# A helical minibinder against a type-4 uracil-DNA glycosylase

The starting design is a 70-residue minibinder built around three helices, and it has no reliably modelled position on its target. That target is a type-4 uracil-DNA glycosylase, a repair enzyme that removes uracil from DNA. All structures here are computed, and every effect on binding is a judgement from the predicted interface rather than a measurement.

Target sequence: MYIPSLFDNLEEENKQKENSSKLKLSDILIEAKNCKKCKLSETRINVVFGEGPMNPDIMVIGEGPGETEDIQGLPFVGKAGQLLTKIFESVSLNRKDIYITNVVKCRPPGNRNPLPEEIEQCRPFLDAQIKILNPKIIILLGAVACKTILKNFSSITKIRGEIILQDNRYYIPMFHPSYLLRNASRSIGSPRWLTWKDIQKVKQFIEEN

Starting binder sequence: RERVPLTEEDLEFAREIAAELRRLAAEEPSPAAGRRRIQELLNFLRIMAEADKDEVGLDVLDEVEERLAQ

Each variant is made from the best design so far, called the current lead, and compared with it. All substitutions are in the binder.

## The second helix and its neighbours

The first variant combines p.Glu40Gln and p.Ile47Met in the second helix with p.Asp54Gly in the following loop, and its predicted affinity seems lower than that of the starting design. It removes two negative charges and adds backbone flexibility. Neither design docks convincingly, so there are no contacts to explain the decline.

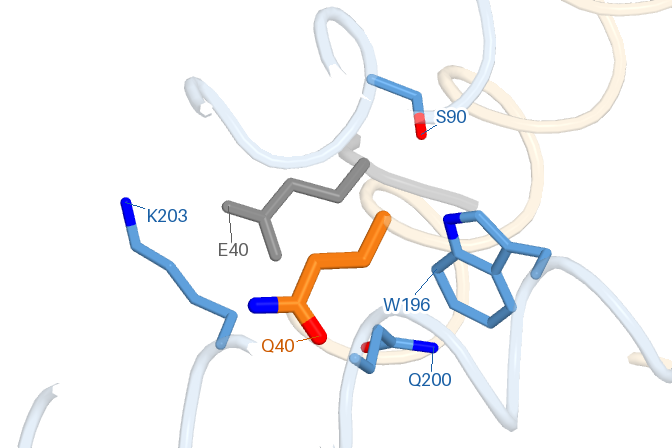
The p.Glu40Gln site with target Ser90, Trp196, Gln200 and Lys203; in close-ups the old side chain is gray, the new one orange and the target's residues blue. Here and below, any dashes link polar atoms that lie close in one sampled model; the description keeps to bonds found in a majority of the models.

I would call p.Phe44Asp with p.Met48Arg a loser for predicted binding. Two hydrophobic side chains, one helical turn apart, become charged and so more costly to bury. The placement remains uncertain, which leaves that explanation tentative.

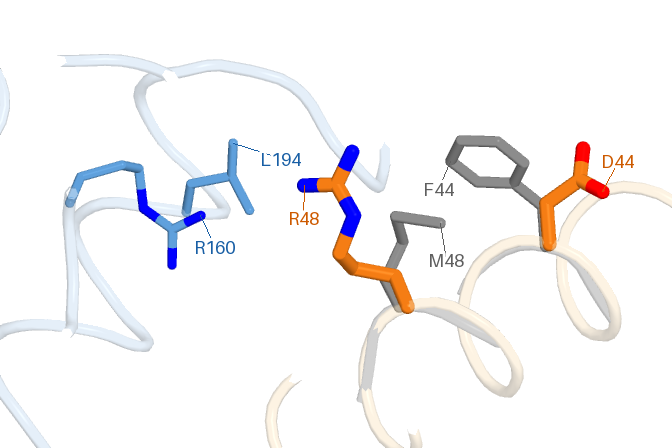
The p.Phe44Asp and p.Met48Arg sites with target Arg160 and Leu194, the old binder laid onto the new pose.

Consider p.Phe44Leu with p.Met48Trp, a pair that tends to worsen modelled binding. Both positions stay hydrophobic, but the aromatic bulk moves from 44 to 48. No dependable pose emerges, and hydrophobicity alone does not appear sufficient here.

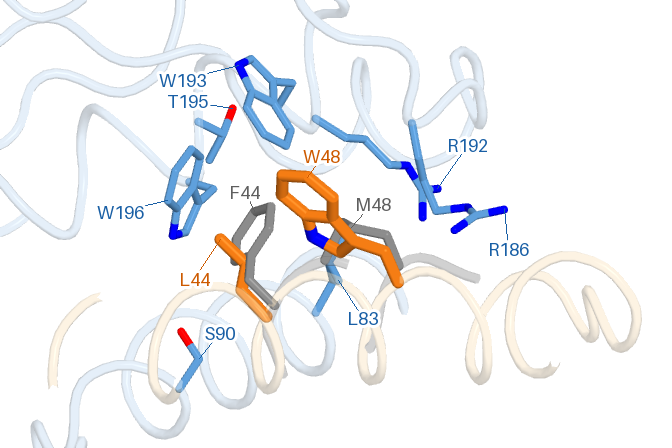
The p.Met48Trp and p.Phe44Leu sites with target Leu83, Ser90, Arg186, Arg192, Trp193, Thr195 and Trp196.

Should the binder carry p.Leu41Phe, p.Phe44Tyr and p.Met48Lys, its affinity is expected to fall. The same helical face acquires a ring, a hydroxyl and a positive charge. With the docking still unresolved, their effects cannot be separated, and the starting design remains the current lead.

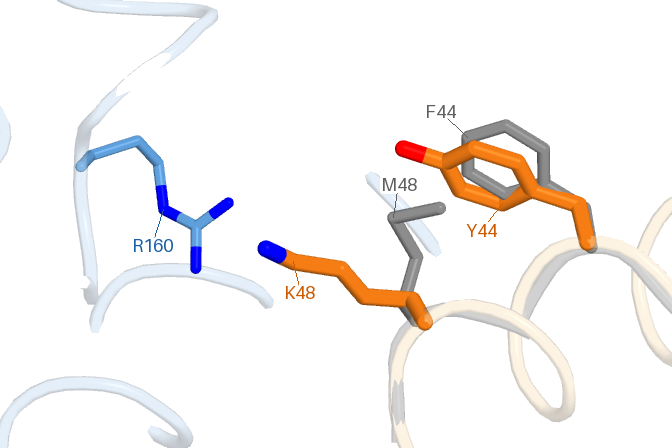
The p.Phe44Tyr and p.Met48Lys sites with target Arg160, the old binder laid onto the new pose.

The predicted effect of p.Ile17Val, p.Leu41Phe and p.Ile47Val, judged against the current lead, is an improvement. The binder now takes up a defined position. Its Val17, in the first helix, rests against target Trp193, while Phe41 meets target Trp193 and Trp196, and Val47 lies against target Lys86. A phenyl ring is a plausible partner for two tryptophans, but Phe41 was also in the preceding variant, and no single substitution can take the credit. All three are carried forward.

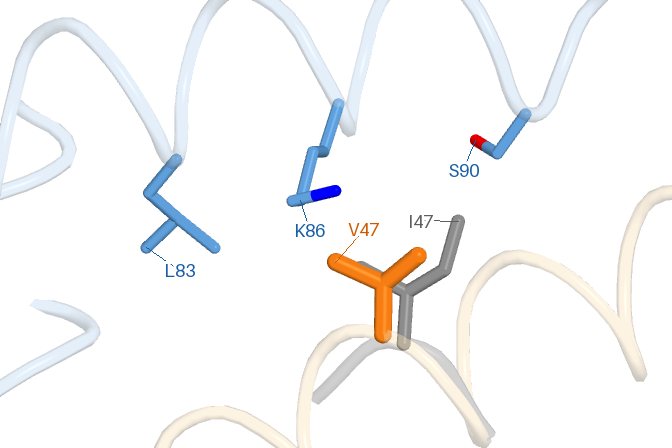
The p.Ile47Val site with target Leu83, Lys86 and Ser90.

## Acidic side chains and the hydrophobic centre

With p.Glu20Asp, p.Leu45Phe and p.Asp54Glu, predicted affinity is seemingly lower than that of the current lead. In the lead, Glu20 of the first helix lies against target Ile188 and Trp193, Asp54 forms a salt bridge with target Arg186, and Leu45 has no consistent partner on the target. The variant loses this defined placement. Both acids keep their charge, so altered reach may matter, as may the extra bulk at 45.

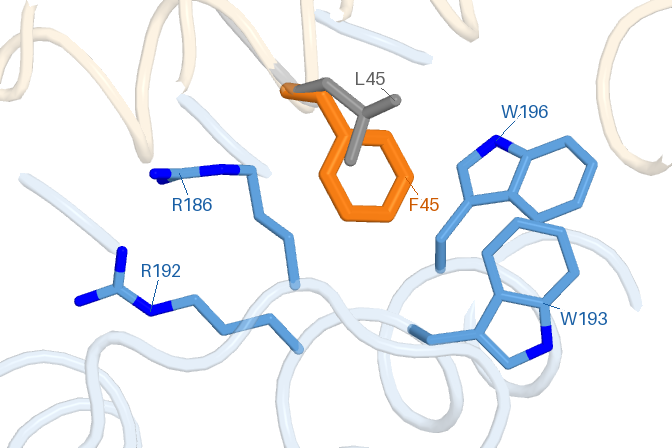
The p.Leu45Phe site with target Arg186, Arg192, Trp193 and Trp196.

I would call p.Glu20Asp with p.Ala51Lys a heavy loser for computed binding. The docking again becomes uncertain. Aspartate has one methylene fewer to lay against target Ile188 and Trp193, and it favors a helix less than glutamate does. Binder Ala51, in the second helix, only grazes target Leu83, and a long cation may fit poorly there. Either substitution could be responsible.

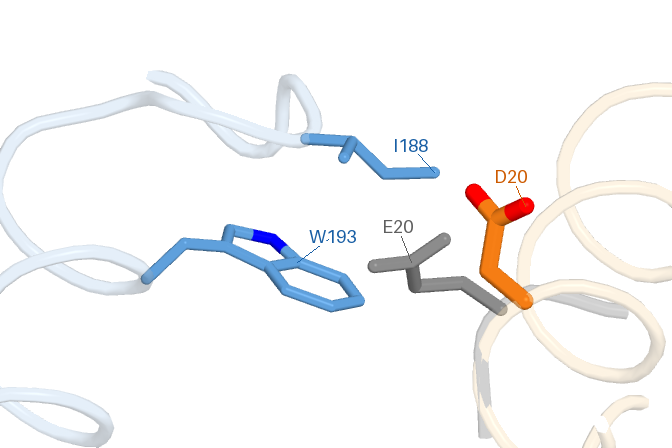
The p.Glu20Asp site with target Ile188 and Trp193, the variant laid onto the earlier design's pose.

Consider p.Gln39Arg, which tends to leave predicted binding alone. Neither side chain at this second-helix position makes a lasting contact with the target, which probably explains why the added charge is tolerated. The substitution is not retained.

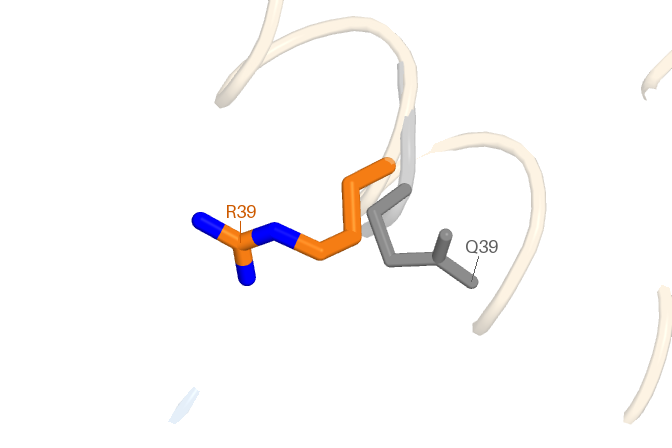
The p.Gln39Arg site, with no target residue near enough to be drawn.

Should the binder carry p.Glu40Val and p.Leu45Ile, its affinity is predicted to fall. Binder Glu40 touches target Val91, hydrogen-bonds to Gln200 and pairs with the charge of Lys203. Valine can make neither polar interaction, and the variant has no settled pose. Leu45 has no regular target contact to lose, but two new β-branched residues might also destabilize the helix.

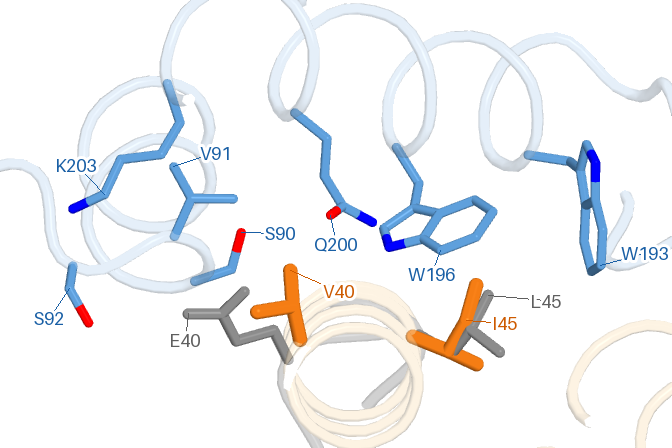
The p.Glu40Val and p.Leu45Ile sites with target Ser90, Val91, Ser92, Trp193, Trp196, Gln200 and Lys203.

The modelled effect of p.Val17Ile with p.Phe44Glu is a large reduction in binding. The pair restores the original residue at 17, beside target Trp193, and replaces a ring that nestles among target Ile87, Thr195 and Trp196. The binder can no longer be placed with confidence. A carboxylate in that largely nonpolar site is the likelier cause, consistent with the earlier declines whenever Phe44 was replaced, though none of these variants changes it alone.

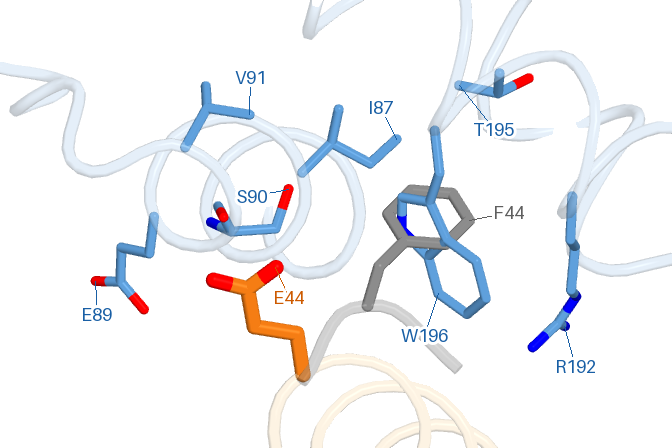
The p.Phe44Glu site with target Ile87, Glu89, Ser90, Val91, Arg192, Thr195 and Trp196.

The p.Asp10Ser variant seems to have a lower predicted affinity than the current lead. Binder Asp10, in the first helix, makes only marginal contact with target Arg186, yet with serine the pose becomes unreliable. This substitution stands alone, so the position itself matters, perhaps because a negative charge attracts the arginine even without close contact.

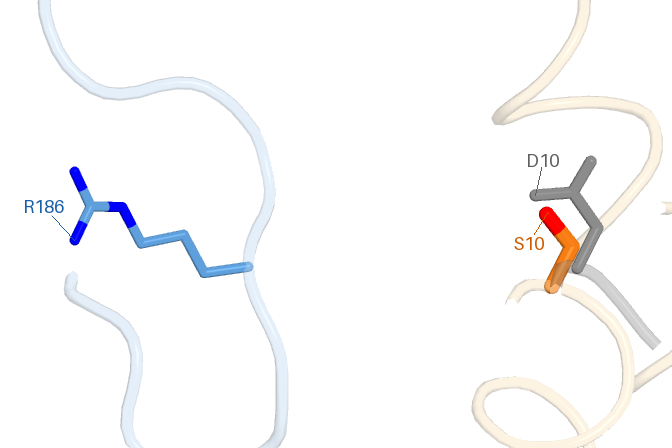
The p.Asp10Ser site with target Arg186.

## The third helix and the face of the second

I would call p.Asp59Ser with p.Val60Ile a winner for predicted binding. Both lie in the third helix, where neither original residue reliably reaches the target. Ser59 does not reach it either, but Ile60 now leans against target Arg186. The additional carbon may supply that contact, although a contribution from the lost charge at 59 cannot be excluded. This variant becomes the current lead.

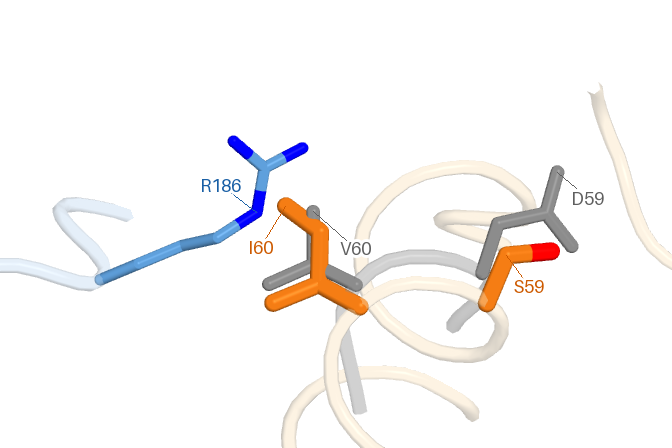
The p.Val60Ile and p.Asp59Ser sites with target Arg186.

Consider p.Met48Asp with p.Ala51Trp, which tends to worsen computed binding sharply. In the lead, binder Met48 spans target Leu83, Ile87 and Arg192, while Ala51 just brushes Leu83. The variant has no convincing placement. Aspartate gives up methionine's flexible hydrophobic reach, and tryptophan may crowd a spot suited to alanine. Both readings fit the earlier variants at these positions, but neither is tested separately.

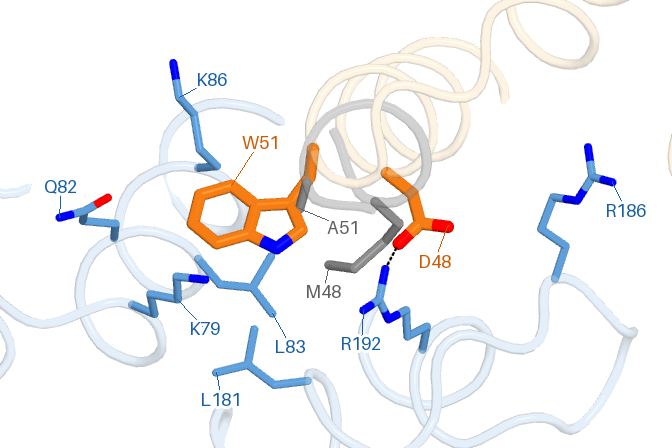
The p.Ala51Trp and p.Met48Asp sites with target Lys79, Gln82, Leu83, Lys86, Leu181, Arg186 and Arg192.

Should the binder carry p.Glu40Val and p.Val47Thr, its affinity is expected to fall steeply. Valine again removes the groups that link Glu40 to target Gln200 and Lys203. Threonine keeps the shape of Val47 but puts a hydroxyl where a methyl helped form the surface against target Lys86. The pose becomes doubtful, and either loss could contribute.

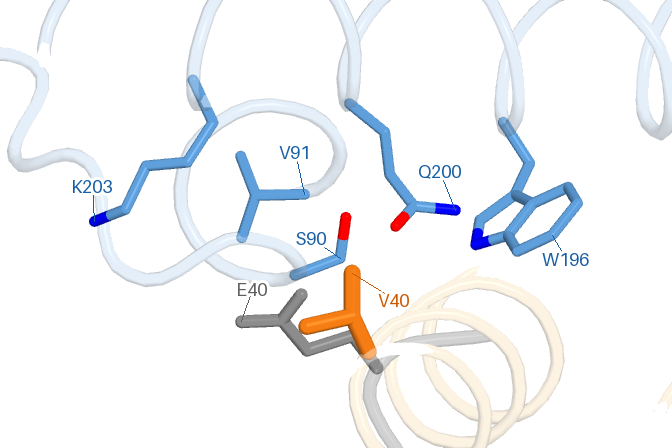
The p.Glu40Val site with target Ser90, Val91, Trp196, Gln200 and Lys203.

## Around the target's two tryptophans

The predicted effect of p.Leu21Ile, judged against the current lead, is a large improvement. Local contacts do not explain it: Leu21, in the first helix, scarcely reaches target Trp193, and Ile21 has no persistent target contact at all.

The interface shifts elsewhere, however. Binder Asp10 gains a salt bridge with target Arg186, Glu16 settles against Ile188, and Glu20 hydrogen-bonds to Trp196. In exchange, binder Phe13 leaves target Ser187, Val17 leaves Trp193, and Glu20 leaves Ile188. I infer that the changed branching reseats the first helix and positions its acidic side chains better. The substitution is carried forward.

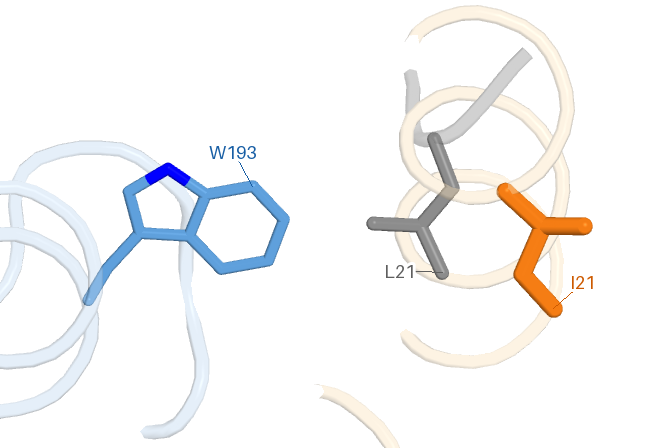
The p.Leu21Ile site with target Trp193.

With p.Glu16Ile, p.Glu40Gln and p.Phe41Leu, predicted affinity is seemingly about the same as that of the current lead. Ile16, in the first helix, loses glutamate's hydrogen bond to the backbone of target Ile188, but keeps contact with Ile188 and Trp193 and adds Ser187. Gln40 still touches target Val91 and Trp196, while giving up a hydrogen bond to Ser92 and the salt bridge with Lys203. Leu41 reaches both tryptophans, as phenylalanine does.

Elsewhere, binder Met48 picks up target Leu83, and binder Arg37 no longer sits close to the like charge of target Lys203. These gains may offset the lost polar bonds. Neither the charge at 40 nor the ring at 41 appears indispensable in this combination, but the variant is not adopted.

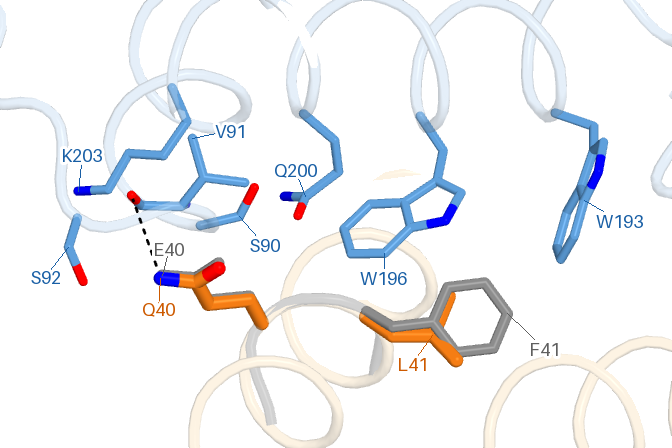
The p.Glu40Gln and p.Phe41Leu sites with target Ser90, Val91, Ser92, Trp193, Trp196, Gln200 and Lys203.

## What the target asks of a binder

The best design overall carries p.Ile17Val, p.Leu21Ile, p.Leu41Phe, p.Ile47Val, p.Asp59Ser and p.Val60Ile. Its interface is modelled with confidence, and it is predicted to bind far better than the starting design.

Final binder sequence: RERVPLTEEDLEFAREVAAEIRRLAAEEPSPAAGRRRIQEFLNFLRVMAEADKDEVGLSILDEVEERLAQ

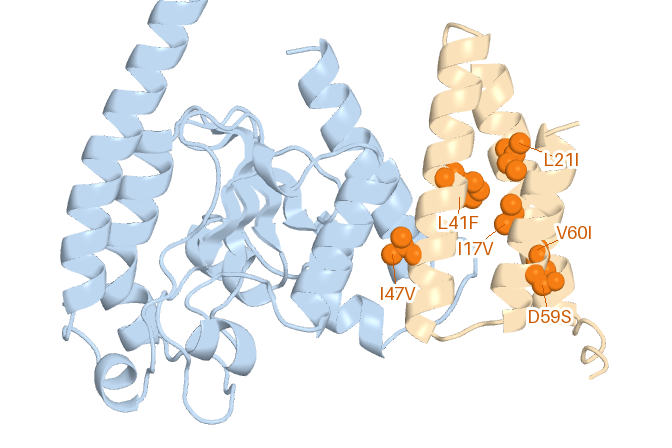
The whole final complex, with the target pale blue, the binder pale orange and the side chains that differ from the start shown as orange spheres.

The predictions favor a hydrophobic stripe on the binder's second helix. Phe44 sits among target Ile87, Arg192, Thr195 and Trp196, and Met48 lies against Ile87 and Arg192. Every variant replacing either is predicted to bind less well, though always with other substitutions present. Position 41 suits a hydrophobic residue against target Trp193 and Trp196, and position 47 suits valine against Lys86.

Around this stripe, the predictions favor acids facing the target's basic residues. Binder Asp10 and Asp54 pair with target Arg186, Asp52 with Arg192, Glu20 with Lys197, and Glu40 with Lys203, while binder Arg37 reaches target Gln200 and Glu207. Of these positions, only Asp10 is tested alone. Isoleucine is favored at 21, apparently for an indirect effect on how the first helix sits.

The predictions argue against charge at 44 or 48, bulk at 51, a shorter acid at 20, valine at 40 and serine at 10, with all but the last inferred from combined substitutions.